# Mutations in a minibinder against the ribonuclease P protein component

The target is the ribonuclease P protein component from Paenibacillaceae.

Target sequence: MHRKLRLRKREDFNVVYRYGRSFANSQFVVYWRKRSQRGTFRMGVSASSKLGGAVVRNRLRRMVKEIIRLNAVKLLEDTDLILIVRKPALSLPYKEMEGSILHVLRKAGLLKGSNPNSVNGTPAYQRGNHSNNRSGKKGK

Starting binder: EPVNPPDDVEYIFEILLEGAETEKQLREIMKTIKIVFRRELRKLIRAGGSKKEIKKLIRVGKNKIKKVKRMIRKVLAAQ

A model of the two together, with the target as the first chain:
């Protein structure tokens, strides 16, 4: 992942935690904050020493960063976000980890085209003719 | 805004403290912990959290702030 897209300074992480919002699913917590300064999103990945040794944690960070890199076009601009790896994520294969990250980002409203009103459509979304590609229909 | 369980809040506080070495870093972390703790506690109370959850979150916050204060004292004593 490009260095420009990463939160690096401790103070930038502090600002997101202090003044941002958060959402969690079973595998990840996301903290995020909209910036007044325009630009691409920036992201950080946090993995506690409680998850394992440095090799395990670095592998998790690389997997999360790669998933974000491959989905970067989908992410809202002007946003700093932190993905926090929870213990249940340790056992996920790559494809399931990707699904969980996209799920938590979508529920947080951090994906382009995720209309805040479409979050309200989750109950309505489960009705009518659906495809499994989902992305658009899908509280499941 | 969704409520974070107390164990997740504690986990966030541990992440904040990893790698902190200086008095300035620790004071900024303590400020962050206080802000996050107050917000998470308010959210839990507004959402009707159980007495058990509220007590646990209060303990998590108080213990972490005490820990950071001890870390600051140690750094200052080493100067």
């Amino acid at each position: 992942m490009h260095r420009k897209l990463r939160l690096r300074k401790r103070e930038d992480f502090n600002v997101v935690y202090r003044y941002g919002r958060s959402f969690a699913n079973s595998q990840f917590v996301v903290y995020w904050r909209k910036r007044s300064q325009r630009g691409t999103f920036r992201m950080g990945v946090s993995a506690s020493s409680k998850l394992g040794g440095a090799v395990v944690r670095n592998r998790l960070r690389r997997m999360v960063k790669e998933i974000i890199r491959l989905n970067a076009v989908k992410l809202l601009e002007d946003t700093d976000l932190i993905l926090i790896v929870r213990k249940p994520a340790l056992s996920l294969p790559y494809k399931e980890m990707e699904g969980s990250i996209l799920h938590v980002l979508r529920k947080a409203g951090l994906l382009k085209g995720s209309n805040p009103n479409s979050v309200n459509g989750t109950p309505a979304y489960q009705r009518g003719n659906h495809s499994n590609n989902r992305s658009g229909k899908k509280g499941k | 805004e969704p409520v974070n369980p107390p164990d997740d809040v504690e986990y966030i506080f541990e992440i904040l403290l990893e790698g902190a070495e200086t008095e300035k870093q620790l004071r900024e972390i303590m400020k962050t912990i206080k802000i996050v703790f107050r917000r998470e506690l308010r959210k839990l109370i507004r959402a009707g959290g159980s007495k058990k959850e509220i007590k646990k979150l209060i303990r998590v916050g108080k213990n972490k702030i005490k820990k950071v204060k001890r870390m600051i004292r140690k750094v200052l004593a080493a100067q």

All structures and binding changes here are computational predictions, unconfirmed by measurement.

## Thr32Asp

Thr32, in the binder's second helix, hydrogen-bonds to target Asn14 and Arg18 and rests against the latter. Does the Thr32Asp candidate bind less or more avidly than the starting design?

Far less avidly, by prediction, so the start remains the running best. No reliable pose emerges to explain why, though a charged aspartate may fit poorly where threonine offers both a hydroxyl and a methyl group.

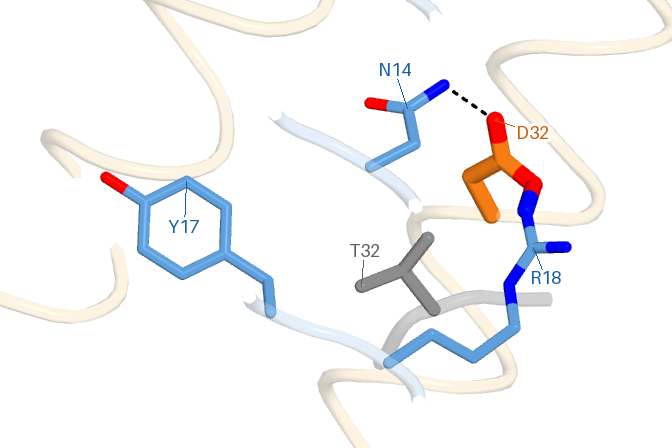
Thr32Asp, with the old side chain in gray, the new one in orange, and target Asn14, Tyr17 and Arg18 in blue. Here and below, any dashes link polar atoms that lie close in one sampled model; the description keeps to bonds found in a majority of the models.

## Glu1Leu and Lys31Ala

Glu1, at the binder's tip, grazes target Arg21, while Lys31 in the second helix lies against the like-charged target Arg18. Which direction does affinity move with Glu1Leu and Lys31Ala?

Sharply downward in the model, and both are dropped. Leu1 finds no lasting contact, Ala31 hardly reaches Arg18, and binder Glu28 loses its salt bridge to that arginine. That loss may matter, but neither mutation can be blamed alone.

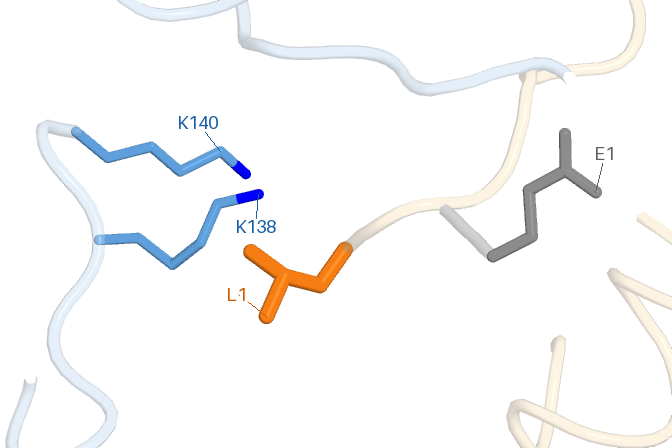
Glu1Leu, with the old binder overlaid on the new pose and target Lys138 and Lys140 drawn.

## Lys31Ser

Binder Lys31, beside target Arg18, now changes alone. Is Lys31Ser a help, a hindrance, or neither for binding?

A predicted hindrance, so lysine stays. Ser31 hydrogen-bonds to Arg18, yet binder Glu28 again loses its salt bridge. Despite its charge, the long lysine may help position that arginine in a way neither short replacement can.

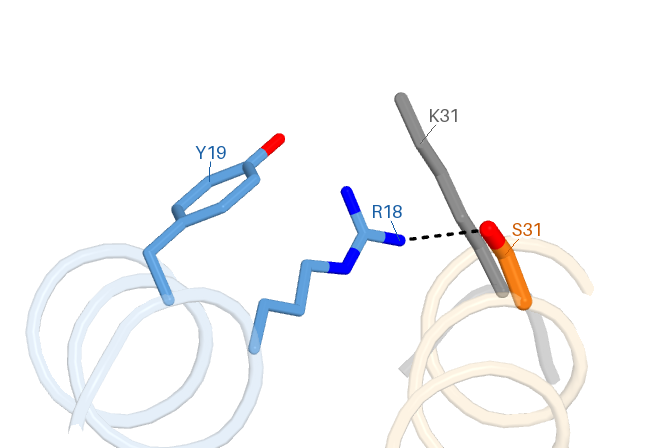
Lys31Ser with target Arg18 and Tyr19.

## Leu16Ile

Leu16, in the binder's first helix, leans on target Tyr17, and its backbone hydrogen-bonds to target Arg10. Would you expect Leu16Ile to bind less or more avidly than the running best?

More avidly, as modelled, and it is carried forward. Ile16 keeps both contacts. Binder Ile15 and Ile29 gain packing against target Ile84 and Arg10, respectively, while binder Ile12 leaves target Tyr17 and Ile84. Branching nearer the backbone may improve the surrounding fit.

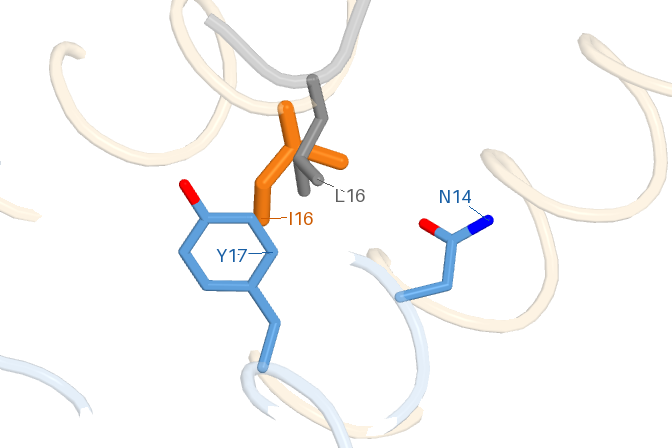
Leu16Ile with target Asn14 and Tyr17.

## Glu14Asp and Arg39Tyr

Glu14, in the binder's first helix, touches target Lys50, and Arg39, in the second, hydrogen-bonds to the backbone of target Tyr17 and Arg18. Which way does affinity go with Glu14Asp and Arg39Tyr?

Downward, by computation, so neither is kept. In a shifted pose, Asp14 forms a salt bridge with Lys50, and Tyr39 meets target Arg21 and bonds to the backbone of target Ser22. These and other gains may not repay the lost arginine bonds, though the two mutations' effects are entangled.

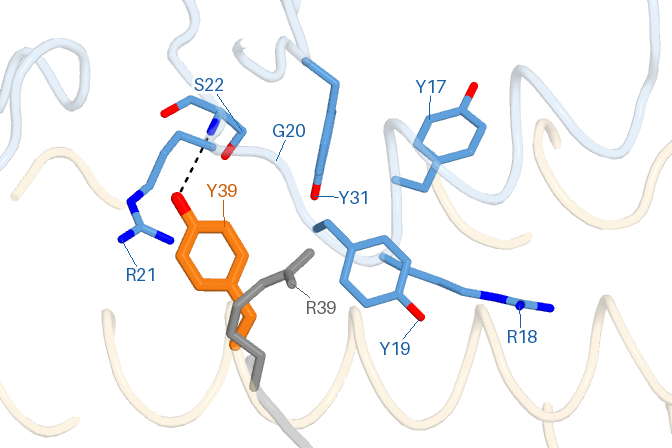
Arg39Tyr with target Tyr17 through Ser22, and Tyr31.

## Ile15Asn

Ile15, in the binder's first helix, sits against target Ser46, Ala47, Ser48 and Ile84. What is your verdict on Ile15Asn: a help, a hindrance, or neither?

A help to predicted binding, giving a new running best. Asn15 hydrogen-bonds to Ser46 and the Ser48 backbone while still touching Ile84. Its amide probably satisfies polar groups that isoleucine can only cover.

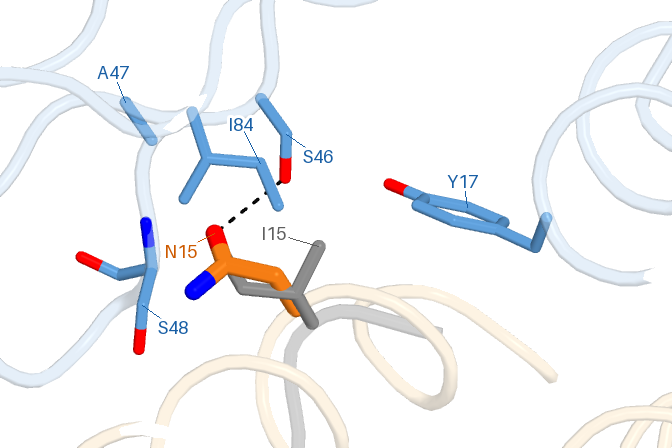
Ile15Asn with target Tyr17, Ser46, Ala47, Ser48 and Ile84.

## Asn15Ala

Binder Asn15 bonds to target Ser46 and Ser48 and touches target Ile84. Does the Asn15Ala candidate bind less or more avidly than the running best?

Less avidly in the prediction, and it is set aside. Ala15 retains only the Ile84 contact, and binder Tyr11 loses its hold on target Ile84 and Val85. New salt bridges elsewhere apparently fail to offset the missing hydrogen bonds.

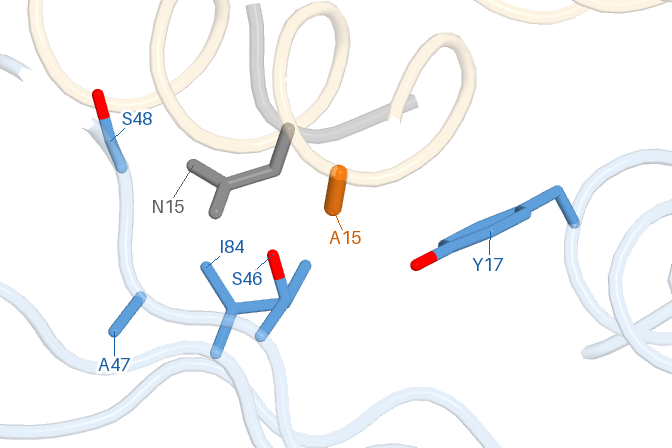
Asn15Ala with target Tyr17, Ser46, Ala47, Ser48 and Ile84.

## Arg39Met

Binder Arg39 reaches from the second helix to the backbone of target Tyr17 and Arg18. Where does Arg39Met take the affinity?

Steeply downward, as computed, so arginine remains. Met39 only brushes target Tyr31, and binder Glu1 loses contact with target Arg21 and Ser22. Methionine is long, but its side chain donates no hydrogen bonds, which suggests that arginine's bonds to the backbone are what count.

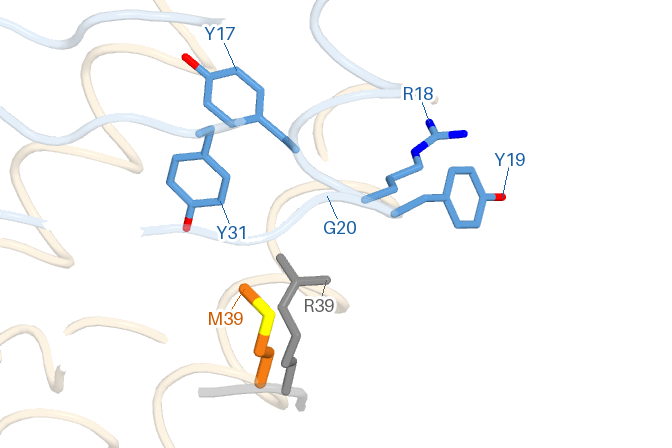
Arg39Met with target Tyr17 through Gly20, and Tyr31.

## Ile12Gln

Ile12, in the binder's first helix, rests on target Tyr31. Would you call Ile12Gln a help, a hindrance, or neither?

Neither, really: predicted binding is similar, and isoleucine stays. The pose shifts, and Gln12 nestles among target Tyr17, Tyr31 and Ile84, hydrogen-bonding to Tyr31 and, through its backbone, to Tyr17 and Ser46. Contacts lost by binder Glu1 and Tyr11 may cancel these gains.

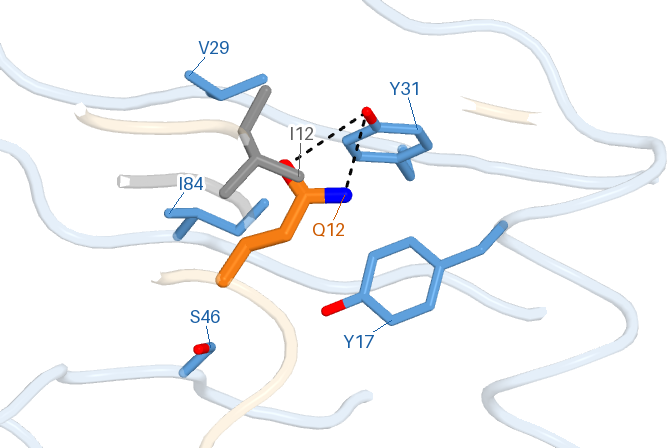
Ile12Gln with target Tyr17, Val29, Tyr31, Ser46 and Ile84.

## Asp8Val and Asn15Ala

In the binder's first helix, Asp8 forms a salt bridge with target Arg86, and Asn15 bonds to target Ser46 and Ser48. With Asp8Val and Asn15Ala, is binding less or more avid?

More avid, the model predicts, and both are carried forward. Val8 settles against target Ala24 and Val29, Ala15 touches target Ile84, and binder Asp7 takes over the Arg86 bridge. Since Asn15Ala alone sets the same design back, the credit goes to Asp8Val, which probably adds nonpolar packing while its neighbor preserves the charge pair.

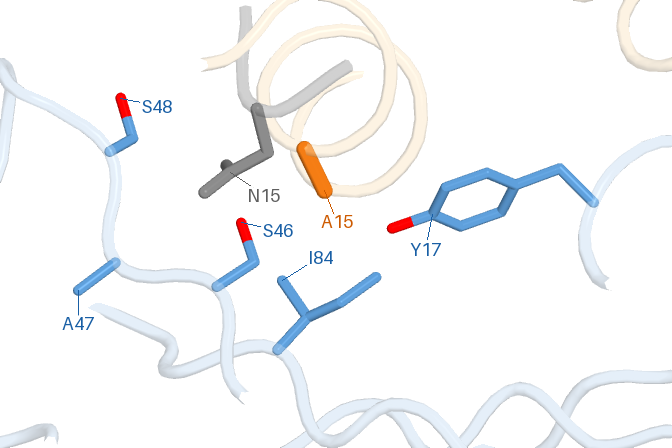
Asn15Ala in the double mutant, with target Tyr17, Ser46, Ala47, Ser48 and Ile84.

## Ile16Val

Binder Ile16 lies against target Tyr17. In which direction does Ile16Val move the affinity?

Nowhere much; predicted affinity stays put, and isoleucine is retained. Val16 still meets Tyr17. Both residues, unlike leucine, branch next to the backbone, so shape may matter more here than one carbon atom.

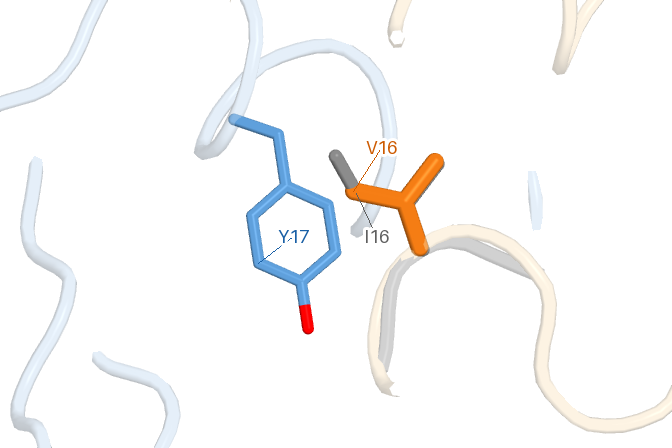
Ile16Val with target Tyr17.

## Gly49Gln

Gly49, in a binder loop, has no stable target contact. Does Gly49Gln help binding, hinder it, or neither?

Neither, by prediction, and the running best stands. Gln49 finds no regular partner either, presumably because this loop lies outside the interface.

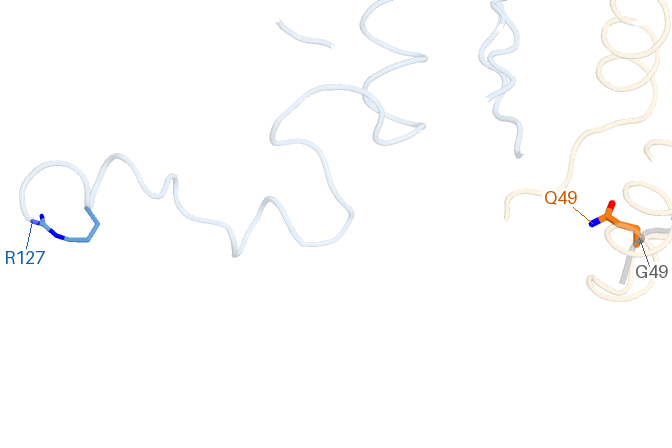
Gly49Gln with target Arg127.

## Tyr11Asp

Tyr11, in the binder's first helix, lies along target Arg86 and hydrogen-bonds to the backbone of target Lys87. Does Tyr11Asp bind less or more avidly than the running best?

About equally avidly in the model, so tyrosine stays. Asp11 forms a salt bridge with Arg86 as binder Asp7 loses its own, and the pose shifts, separating binder Pro2 and Asn4 from target Phe23 and Ser22. Gains and losses seem to balance.

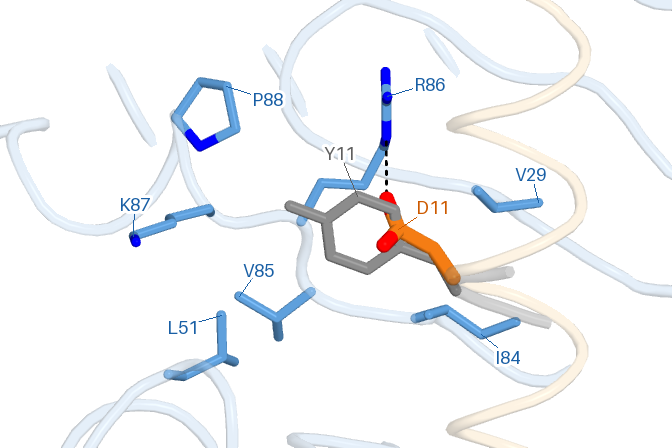
Tyr11Asp with target Val29, Leu51 and Ile84 through Pro88.

## Glu1Lys

In the running best, binder Glu1 forms a salt bridge with target Arg21. Which way does affinity move with Glu1Lys?

Hardly at all, as computed, and the mutation is not kept. Lys1 has no persistent contact, suggesting that a bridge at the end of the chain contributes little.

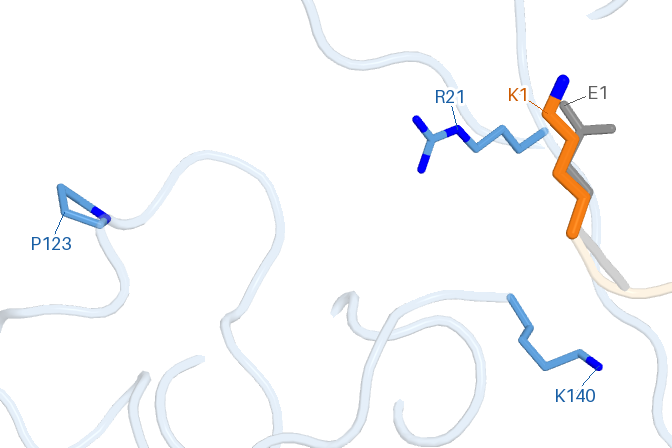
Glu1Lys with target Arg21, Pro123 and Lys140.

## Pro2Leu and Ala15Tyr

Pro2, in the binder's opening loop, touches target Phe23, and Ala15, in its first helix, touches target Ile84. What is your verdict on Pro2Leu with Ala15Tyr: a help, a hindrance, or neither?

A large predicted hindrance, and both are dropped. Leu2 still meets Phe23, but Tyr15 reaches target Phe13, the pose shifts, and binder Val8 and Ile12 lose target Ala24 and Val29, respectively. The bulky ring may displace the helix, although neither mutation is tested alone.

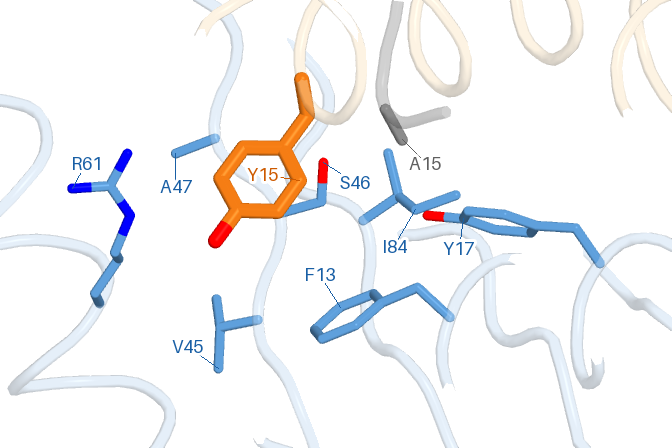
Ala15Tyr with target residues including Phe13, Tyr17, Ser46, Arg61 and Ile84.

## Val3Gln

Val3, in the binder's opening loop, makes no lasting target contact. Is Val3Gln a less or more avid binder than the running best?

About equally avid, by prediction, so valine remains. Gln3 also lacks a partner, and a new bond from binder Glu1 to the backbone of target Ser22 appears to add little.

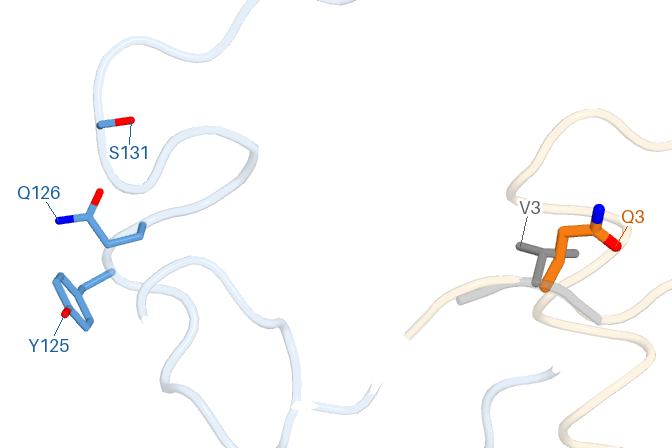
Val3Gln with target Tyr125, Gln126 and Ser131.

## What this target wants from a binder

The overall best differs from the start by Asp8Val, Ile15Ala and Leu16Ile, and is predicted to bind far better.

Final binder: EPVNPPDVVEYIFEAILEGAETEKQLREIMKTIKIVFRRELRKLIRAGGSKKEIKKLIRVGKNKIKKVKRMIRKVLAAQ

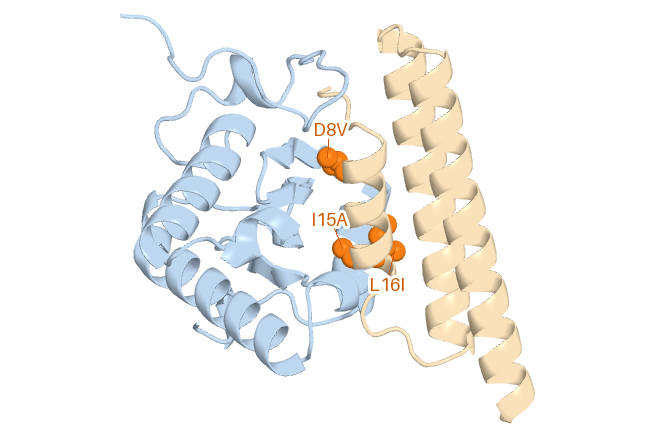
The final complex, with the target pale blue, the binder pale orange and side chains that differ from the start as orange spheres.

On the binder's first helix, the predictions favor nonpolar valine at position 8, against target Ala24 and Val29, and isoleucine or valine at 16, against target Tyr17. A nearby acidic residue can pair with target Arg86. At binder position 15, hydrogen-bonding asparagine outranks isoleucine and alanine in single comparisons, even though the best design carries alanine; Asn15 with Val8 is untested.

On the second helix, they favor Thr32 and Arg39, which hydrogen-bond around target Asn14, Tyr17 and Arg18, and the long Lys31, which may support the salt bridge from binder Glu28 to target Arg18.

Binder positions 1, 3, 11, 12 and 49 tolerate the single mutations tried. The predictions argue against aspartate at 32, short side chains at 31, giving up arginine at 39 and, less certainly, a bulky ring at 15.